The target is the YgiT-type zinc finger protein from a Candidatus Lokiarchaeota archaeon.

Target sequence: MKSVTKILKHNNQCGICNNKIDNSMNIYTSKFIPIPACEECSRKYSDEDLEIMLNMFLAYGGYFGQFPQEHFSLKKSLNNMRQIRRAGVEQAEEMNILLLHTALLHGIPPHQYFSELE

Starting minibinder: DRIEELLEKIEEAVKKLENEEAREKFEIFAKQLLSKEVSKWSKIVTVFSAARLLDKFFDDNDVDEEDVEEIAENLLEIYEEIIESQ

Co-folded model of the target and the binder:
Amino acid sequence: MKSVTKILKHNNQCGICNNKIDNSMNIYTSKFIPIPACEECSRKYSDEDLEIMLNMFLAYGGYFGQFPQEHFSLKKSLNNMRQIRRAGVEQAEEMNILLLHTALLHGIPPHQYFSELE
Amino acid sequence: DRIEELLEKIEEAVKKLENEEAREKFEIFAKQLLSKEVSKWSKIVTVFSAARLLDKFFDDNDVDEEDVEEIAENLLEIYEEIIESQ
Repeated sequence: MKSVTKILKHNNQCGICNNKIDNSMNIYTSKFIPIPACEECSRKYSDEDLEIMLNMFLAYGGYFGQFPQEHFSLKKSLNNMRQIRRAGVEQAEEMNILLLHTALLHGIPPHQYFSELE
Repeated sequence: DRIEELLEKIEEAVKKLENEEAREKFEIFAKQLLSKEVSKWSKIVTVFSAARLLDKFFDDNDVDEEDVEEIAENLLEIYEEIIESQ
């Protein structure tokens, strides 16, 4: 598809960390998402984590791991969200995804987020 | 397949936007929702990513509220199909 090729033209940069990708790198290439991840991110994150992160990049933006973790507490944030979930069930999953995006910006990978959510 | 039927309805609405970026991104999400190789969590993220994409482009294009509500119902039904699958 011509359209997918146009999205790829933005992507001399890693969709995770924004580092420049050159033709000498072993990059991660998704079957579905035409945004690459650099070799360093490919080693750091599992394929499943990368697929989730690249999806989040397309819809919510990135880049990930750029914000300091010093003032972000996943446990406190999830506890607050559980109270909101009790008040309005249908909105809880959307808020869960928005919190996931915030966690990604602070460098928490998807698998860690899901393990704390359970 | 019910998810494919629901996605086709949403695709018609996306075509009305006449926005290449919206169409390209929606196609990426739709392919993932139809794939048997994509995990349940990844499909859940994808449904909400599609919802956010469409909400942004519909606001920008003054889409009728009734059309927005129908699309939201279609996405919710896709979500429910994903939860029930497996």

All structures and binding effects here are computed, not measured, and may be mistaken.

What does K31P/F48L/L76E do to the starting binder?

Prediction: The modelled interface improves, and this candidate becomes the incumbent. Binder L48 keeps phenylalanine's contact with target I97 but gives up target E93, E94 and a backbone hydrogen bond to Y60. Binder P31 meets target F32 as lysine did, and position 76 stays clear of the target. Binder S42, S49 and L53 gain contacts while F29 loses one, so the smaller leucine may let helix 3 settle closer, though no replacement is tested alone.

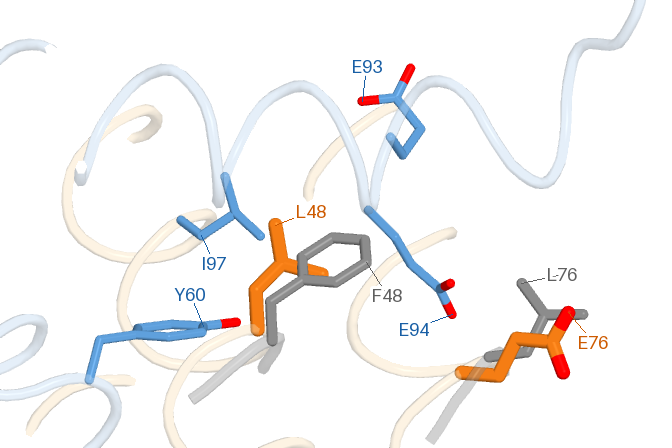
F48L and L76E near target Y60, E93, E94 and I97, with old side chains gray, new ones orange and target residues blue. Each close-up shows one of several predicted models, with close polar atoms joined by dashes; the text counts only contacts that most of the models share.

How does W41R/T46A compare with this incumbent?

Prediction: It is expected to enhance affinity, and both replacements are kept. Binder W41 lay against target F114 and L117 and hydrogen-bonded to E118; arginine keeps F114 and reaches target E48, an acidic neighbor that plausibly suits its charge. Binder A46 only grazes target N55, so threonine's hydrogen bond there appears dispensable.

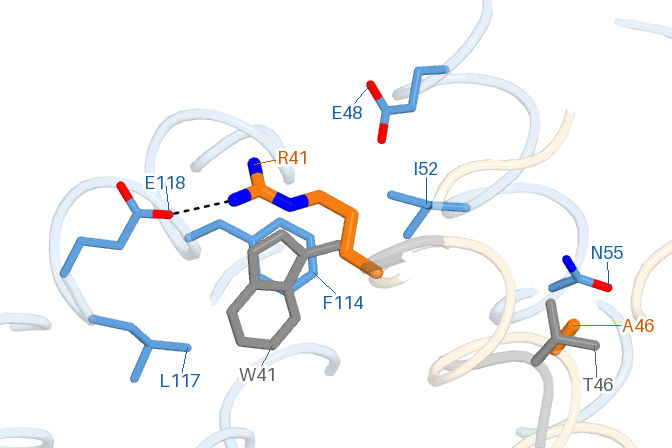
W41R and T46A with target E48, N55, F114, L117 and E118.

What follows from E24I/D60G?

Prediction: Binding is expected to stay about the same, and the incumbent remains. Neither binder position holds a lasting contact with the target before or after, which probably explains why removing these acids matters little.

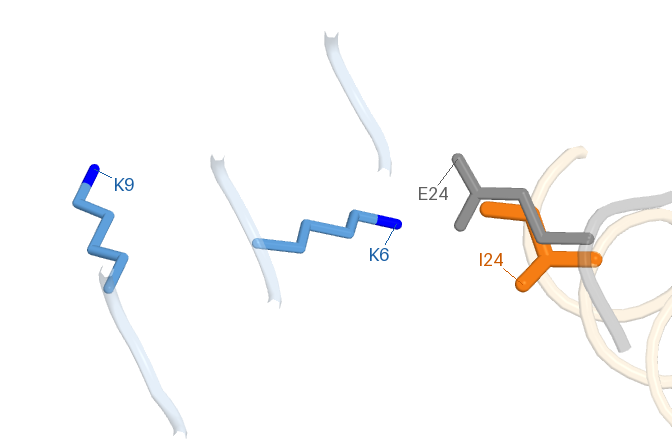
E24I beside target K6 and K9.

How does Q32H/R52I fare?

Prediction: The modelled interface deteriorates sharply, and the candidate is dropped. In the incumbent, binder Q32 rests against target F32 and I33 and hydrogen-bonds to N55, while binder R52 lies along target A59 and Y60. The candidate cannot be placed reliably on the target. A rigid histidine ring may fail to reproduce glutamine's fit, but the branched isoleucine could also be responsible.

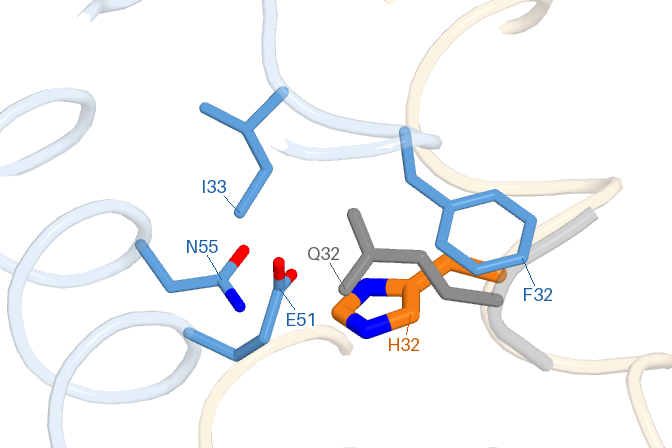
Q32H with target F32, I33, E51 and N55.

What is the effect of S42V/F58A?

Prediction: The predicted effect is positive, making this the new incumbent. Binder S42 only brushed target E48 and I52, whereas valine nestles against both and adds E51. Its extra nonpolar bulk probably fills space that serine left open. Binder position 58 does not engage the target as either residue, although an indirect contribution cannot be excluded.

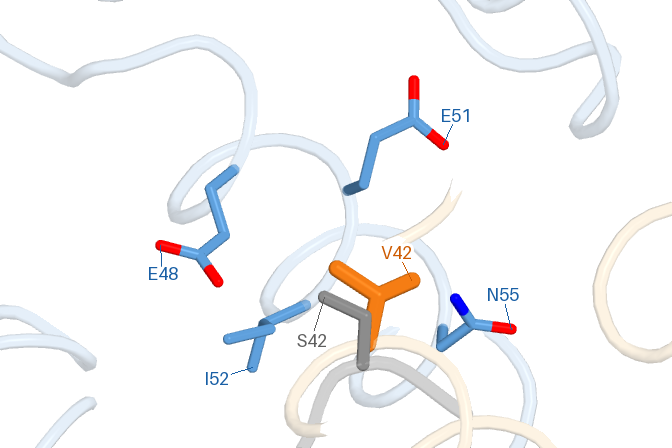
S42V among target E48, E51, I52 and N55.

What happens with R41E/L48F/L53V?

Prediction: Together they are predicted to be harmless but no help, and are not kept. In the incumbent, binder R41 now forms a salt bridge with target E118. Glutamate loses it and sits near the similarly charged target E48, while still touching F114. Binder F48 adds target E93 to its I97 contact, and binder V53 keeps target A59 but loses L58. Gains and losses may cancel.

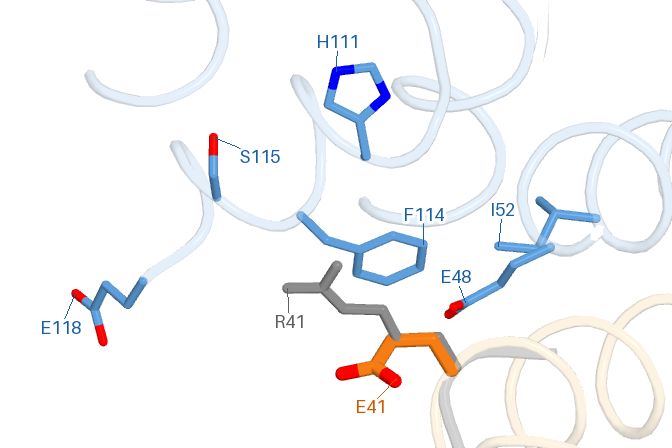
R41E near target E48, F114 and E118.

What does S35M/S39K do in the loop before helix 3?

Prediction: It is predicted to impair binding severely and is discarded. In the incumbent, binder S35 touches target F32, and binder S39 hydrogen-bonds to target E48. No dependable binding pose emerges for the candidate. Lysine would complement E48 in charge, so the trouble may be fitting longer side chains into this loop.

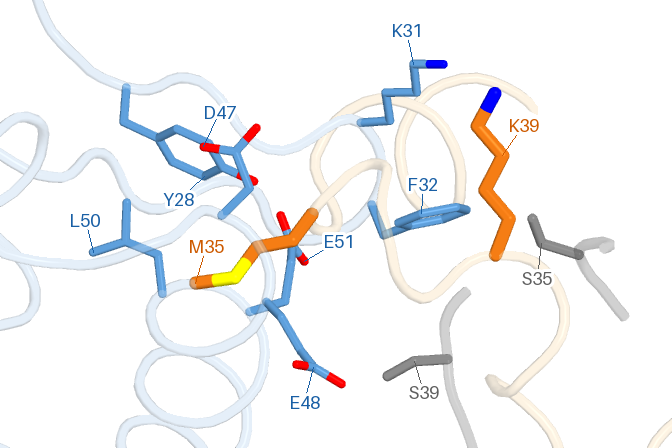
S35M and S39K, laid onto the earlier design's pose, near target K31, F32, E48 and E51.

How does the binder respond to E21Y/A46Y?

Prediction: The predicted effect is strongly negative, so the incumbent stays. Binder Y21 makes only a glancing new contact with target V4. Binder Y46 presses against target N55, but binder S49 loses its contact and backbone hydrogen bond with that same residue, and binder I28 leaves target P34. The bulky ring at 46 may push helix 3 away.

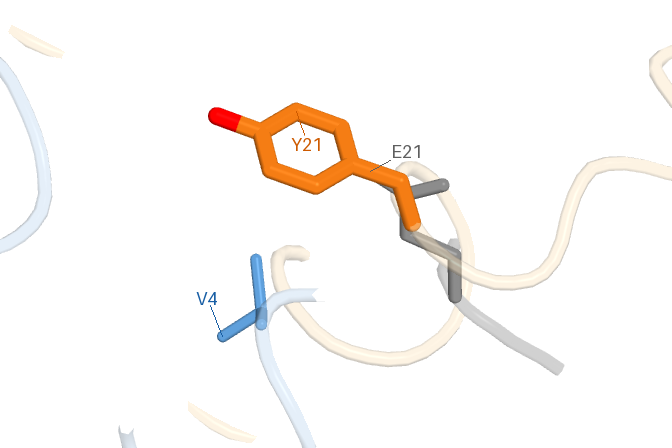
E21Y beside target V4.

Where does P31K/R41F leave the design?

Prediction: It is expected to reduce affinity and is not adopted. Binder position 31 still meets target F32, and binder F41 keeps target F114 but cannot form the salt bridge to E118. Binder K25 and I28 gain contacts, while S49 no longer leans on target N55 and L53 leaves target L58 and A59. This suggests a shifted binder, with either replacement a possible cause.

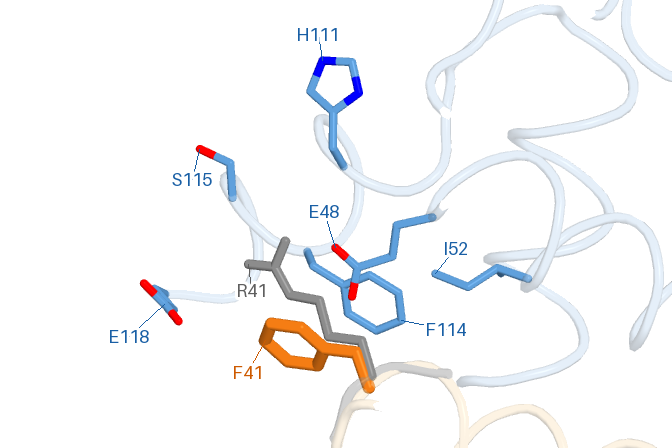
R41F near target E48, F114 and E118.

What comes of E37D/S39E?

Prediction: The pair is predicted to be very harmful and is set aside. In the incumbent, binder E37 forms a salt bridge with target K31, and binder S39 bonds to target E48. The candidate's position on the target is too uncertain to assign contacts. The shorter aspartate may struggle to reach the lysine, and glutamate at 39 would face another acid.

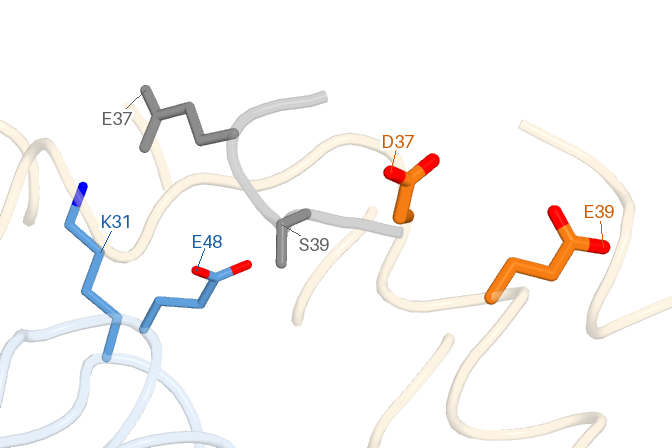
S39E and E37D, laid onto the earlier design's pose, with target K31 and E48.

How does A46I/R52Q/L53F perform?

Prediction: The modelled interface deteriorates, leaving the incumbent in place. Binder I46 contacts target N55 and, as with tyrosine there, binder S49 loses its hold on that residue, again suggesting crowding. Binder Q52 keeps target Y60 and trades A59 for L98, while binder F53 loses target L58 and only skims A59. Binder V42 also leaves target E51, and new contacts from binder K25, I28 and R41 apparently do not compensate.

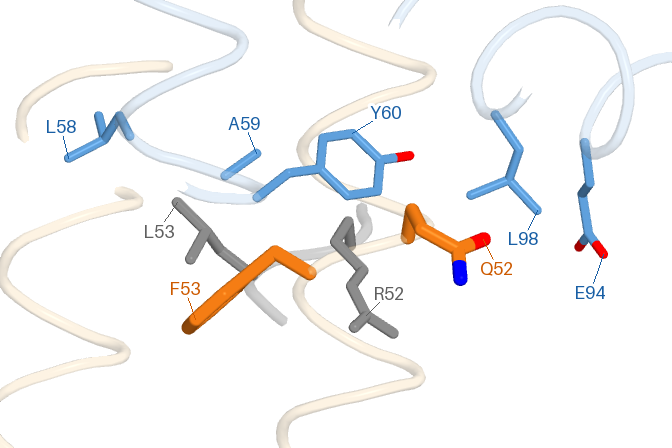
R52Q and L53F with target L58, A59, Y60 and L98.

What does F29Y/R52G/E76K change?

Prediction: The predicted effect is neutral, and nothing is carried forward. Binder Y29 keeps target L58 and adds a hydrogen bond to the backbone of target N55, while binder S49 loses its own. Glycine at 52 gives up most of arginine's contact with target A59 and Y60, and binder K76 removes an acid that lay near target E90. These changes may offset one another.

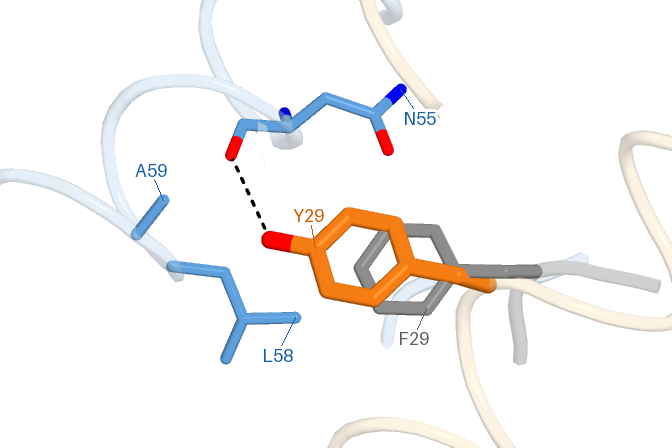
F29Y with target N55, L58 and A59.

What about L48V/R52K?

Prediction: Affinity is expected to change little, so the incumbent holds. Binder V48 still touches target I97, and binder K52 lies along target A59 and Y60 as arginine did. Both replacements preserve the side chain's character, which probably suffices here.

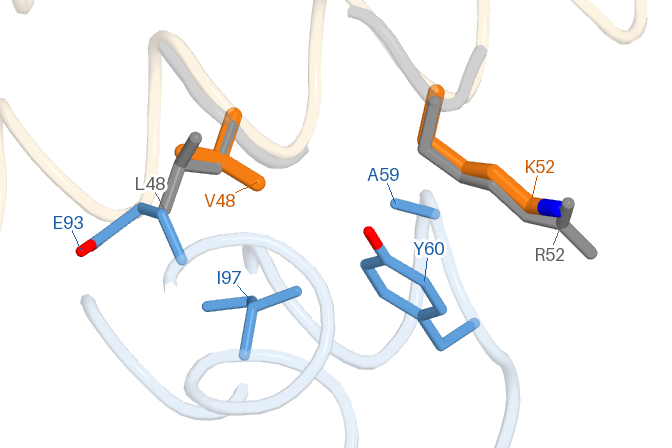
R52K and L48V with target A59, Y60, E93 and I97.

How does R41S/A46T turn out?

Prediction: This candidate is predicted to impair binding and is passed over. Binder S41 still touches target F114 but loses the salt bridge to E118. Binder T46 recovers its hydrogen bond to target N55, which is not enough to preserve the modelled fit. Either the lost charge or the added bulk could be the cost.

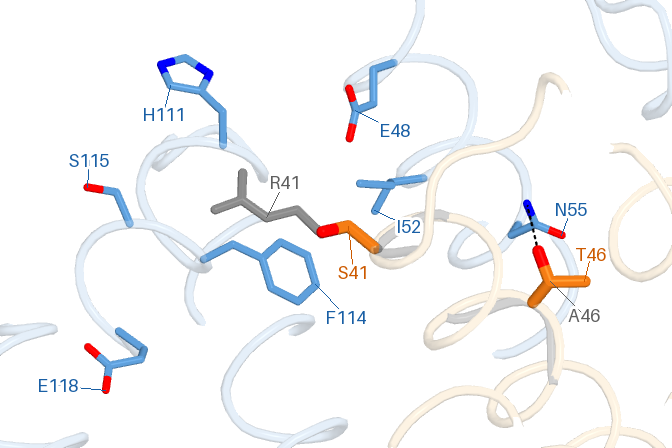
R41S and A46T with target E48, N55, F114 and E118.

What results from E24V/I28V?

Prediction: The modelled interface is about as good as before, and the incumbent is retained. Binder V24 settles against target V4 and I7, where glutamate only brushed V4 and T5. Binder V28 exchanges target P34 for I33 and L58, while binder V42 loses target E48. The added nonpolar contact brings no evident net gain.

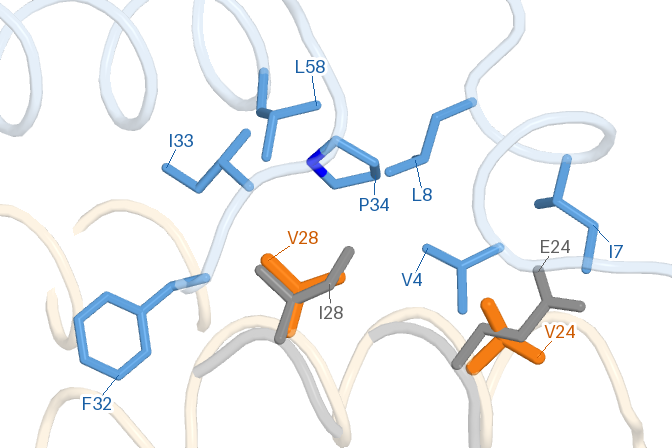
I28V and E24V with target V4, I7, I33, P34 and L58.

What is the outcome of E24D/S35M/S39E?

Prediction: It is expected to reduce affinity greatly and is not kept. The candidate has no trustworthy pose. Binder E24 was peripheral and tolerated other replacements, so suspicion falls on the loop serines that met target F32 and E48. Every candidate replacing binder S39 loses a reliable pose, though each also changes another loop residue.

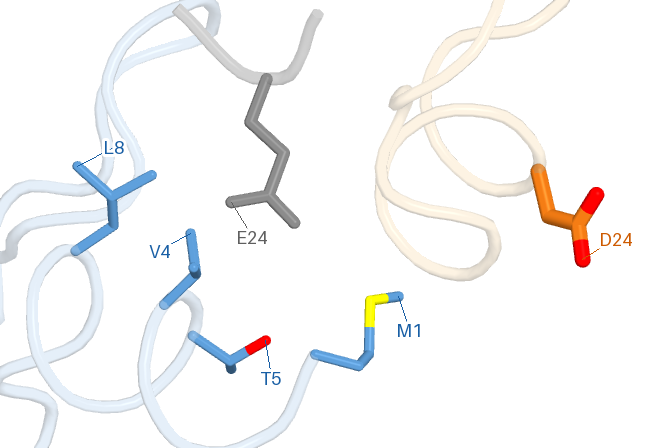
E24D, laid onto the earlier design's pose, near target M1, V4, T5 and L8.

Which design comes out best overall?

Prediction: The incumbent carrying K31P/W41R/S42V/T46A/F48L/F58A/L76E is expected to bind far better than the start, and its interface is modelled with confidence.

Final sequence: DRIEELLEKIEEAVKKLENEEAREKFEIFAPQLLSKEVSKRVKIVAVLSAARLLDKFADDNDVDEEDVEEIAENLEEIYEEIIESQ

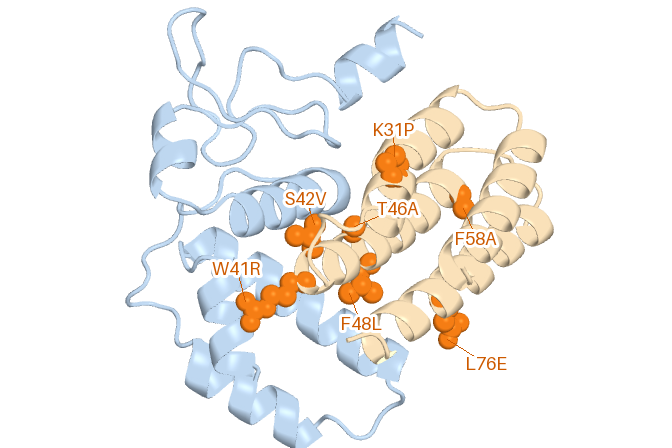
The final complex, with the target pale blue, the binder pale orange and side chains that differ from the start as orange spheres.

What does this target want from a binder?

The predictions favor a closely fitting helix 3, with nonpolar binder V42 and V45 against target I52, L48 against target I97, and L53 against target L58 and A59. Position 46 does best as alanine, beside the contact between binder S49 and target N55. Arginine is favored at binder 41, reaching target F114 and E118, although glutamate was tolerated in one combination. Binder 52 accepts arginine or lysine along target A59 and Y60, and binder Y79 hydrogen-bonds to target E93.

They also favor surrounding target F32 with binder P31, Q32, S35 and V38, keeping an aromatic at binder 29 against target L58, and preserving the polar links from binder Q32 to target N55, E37 to target K31, and S39 to target E48. They argue against larger side chains at binder 46, long or charged replacements for the loop serines, and Q32H paired with R52I. Because replacements always came in groups, these preferences for individual positions remain inferences.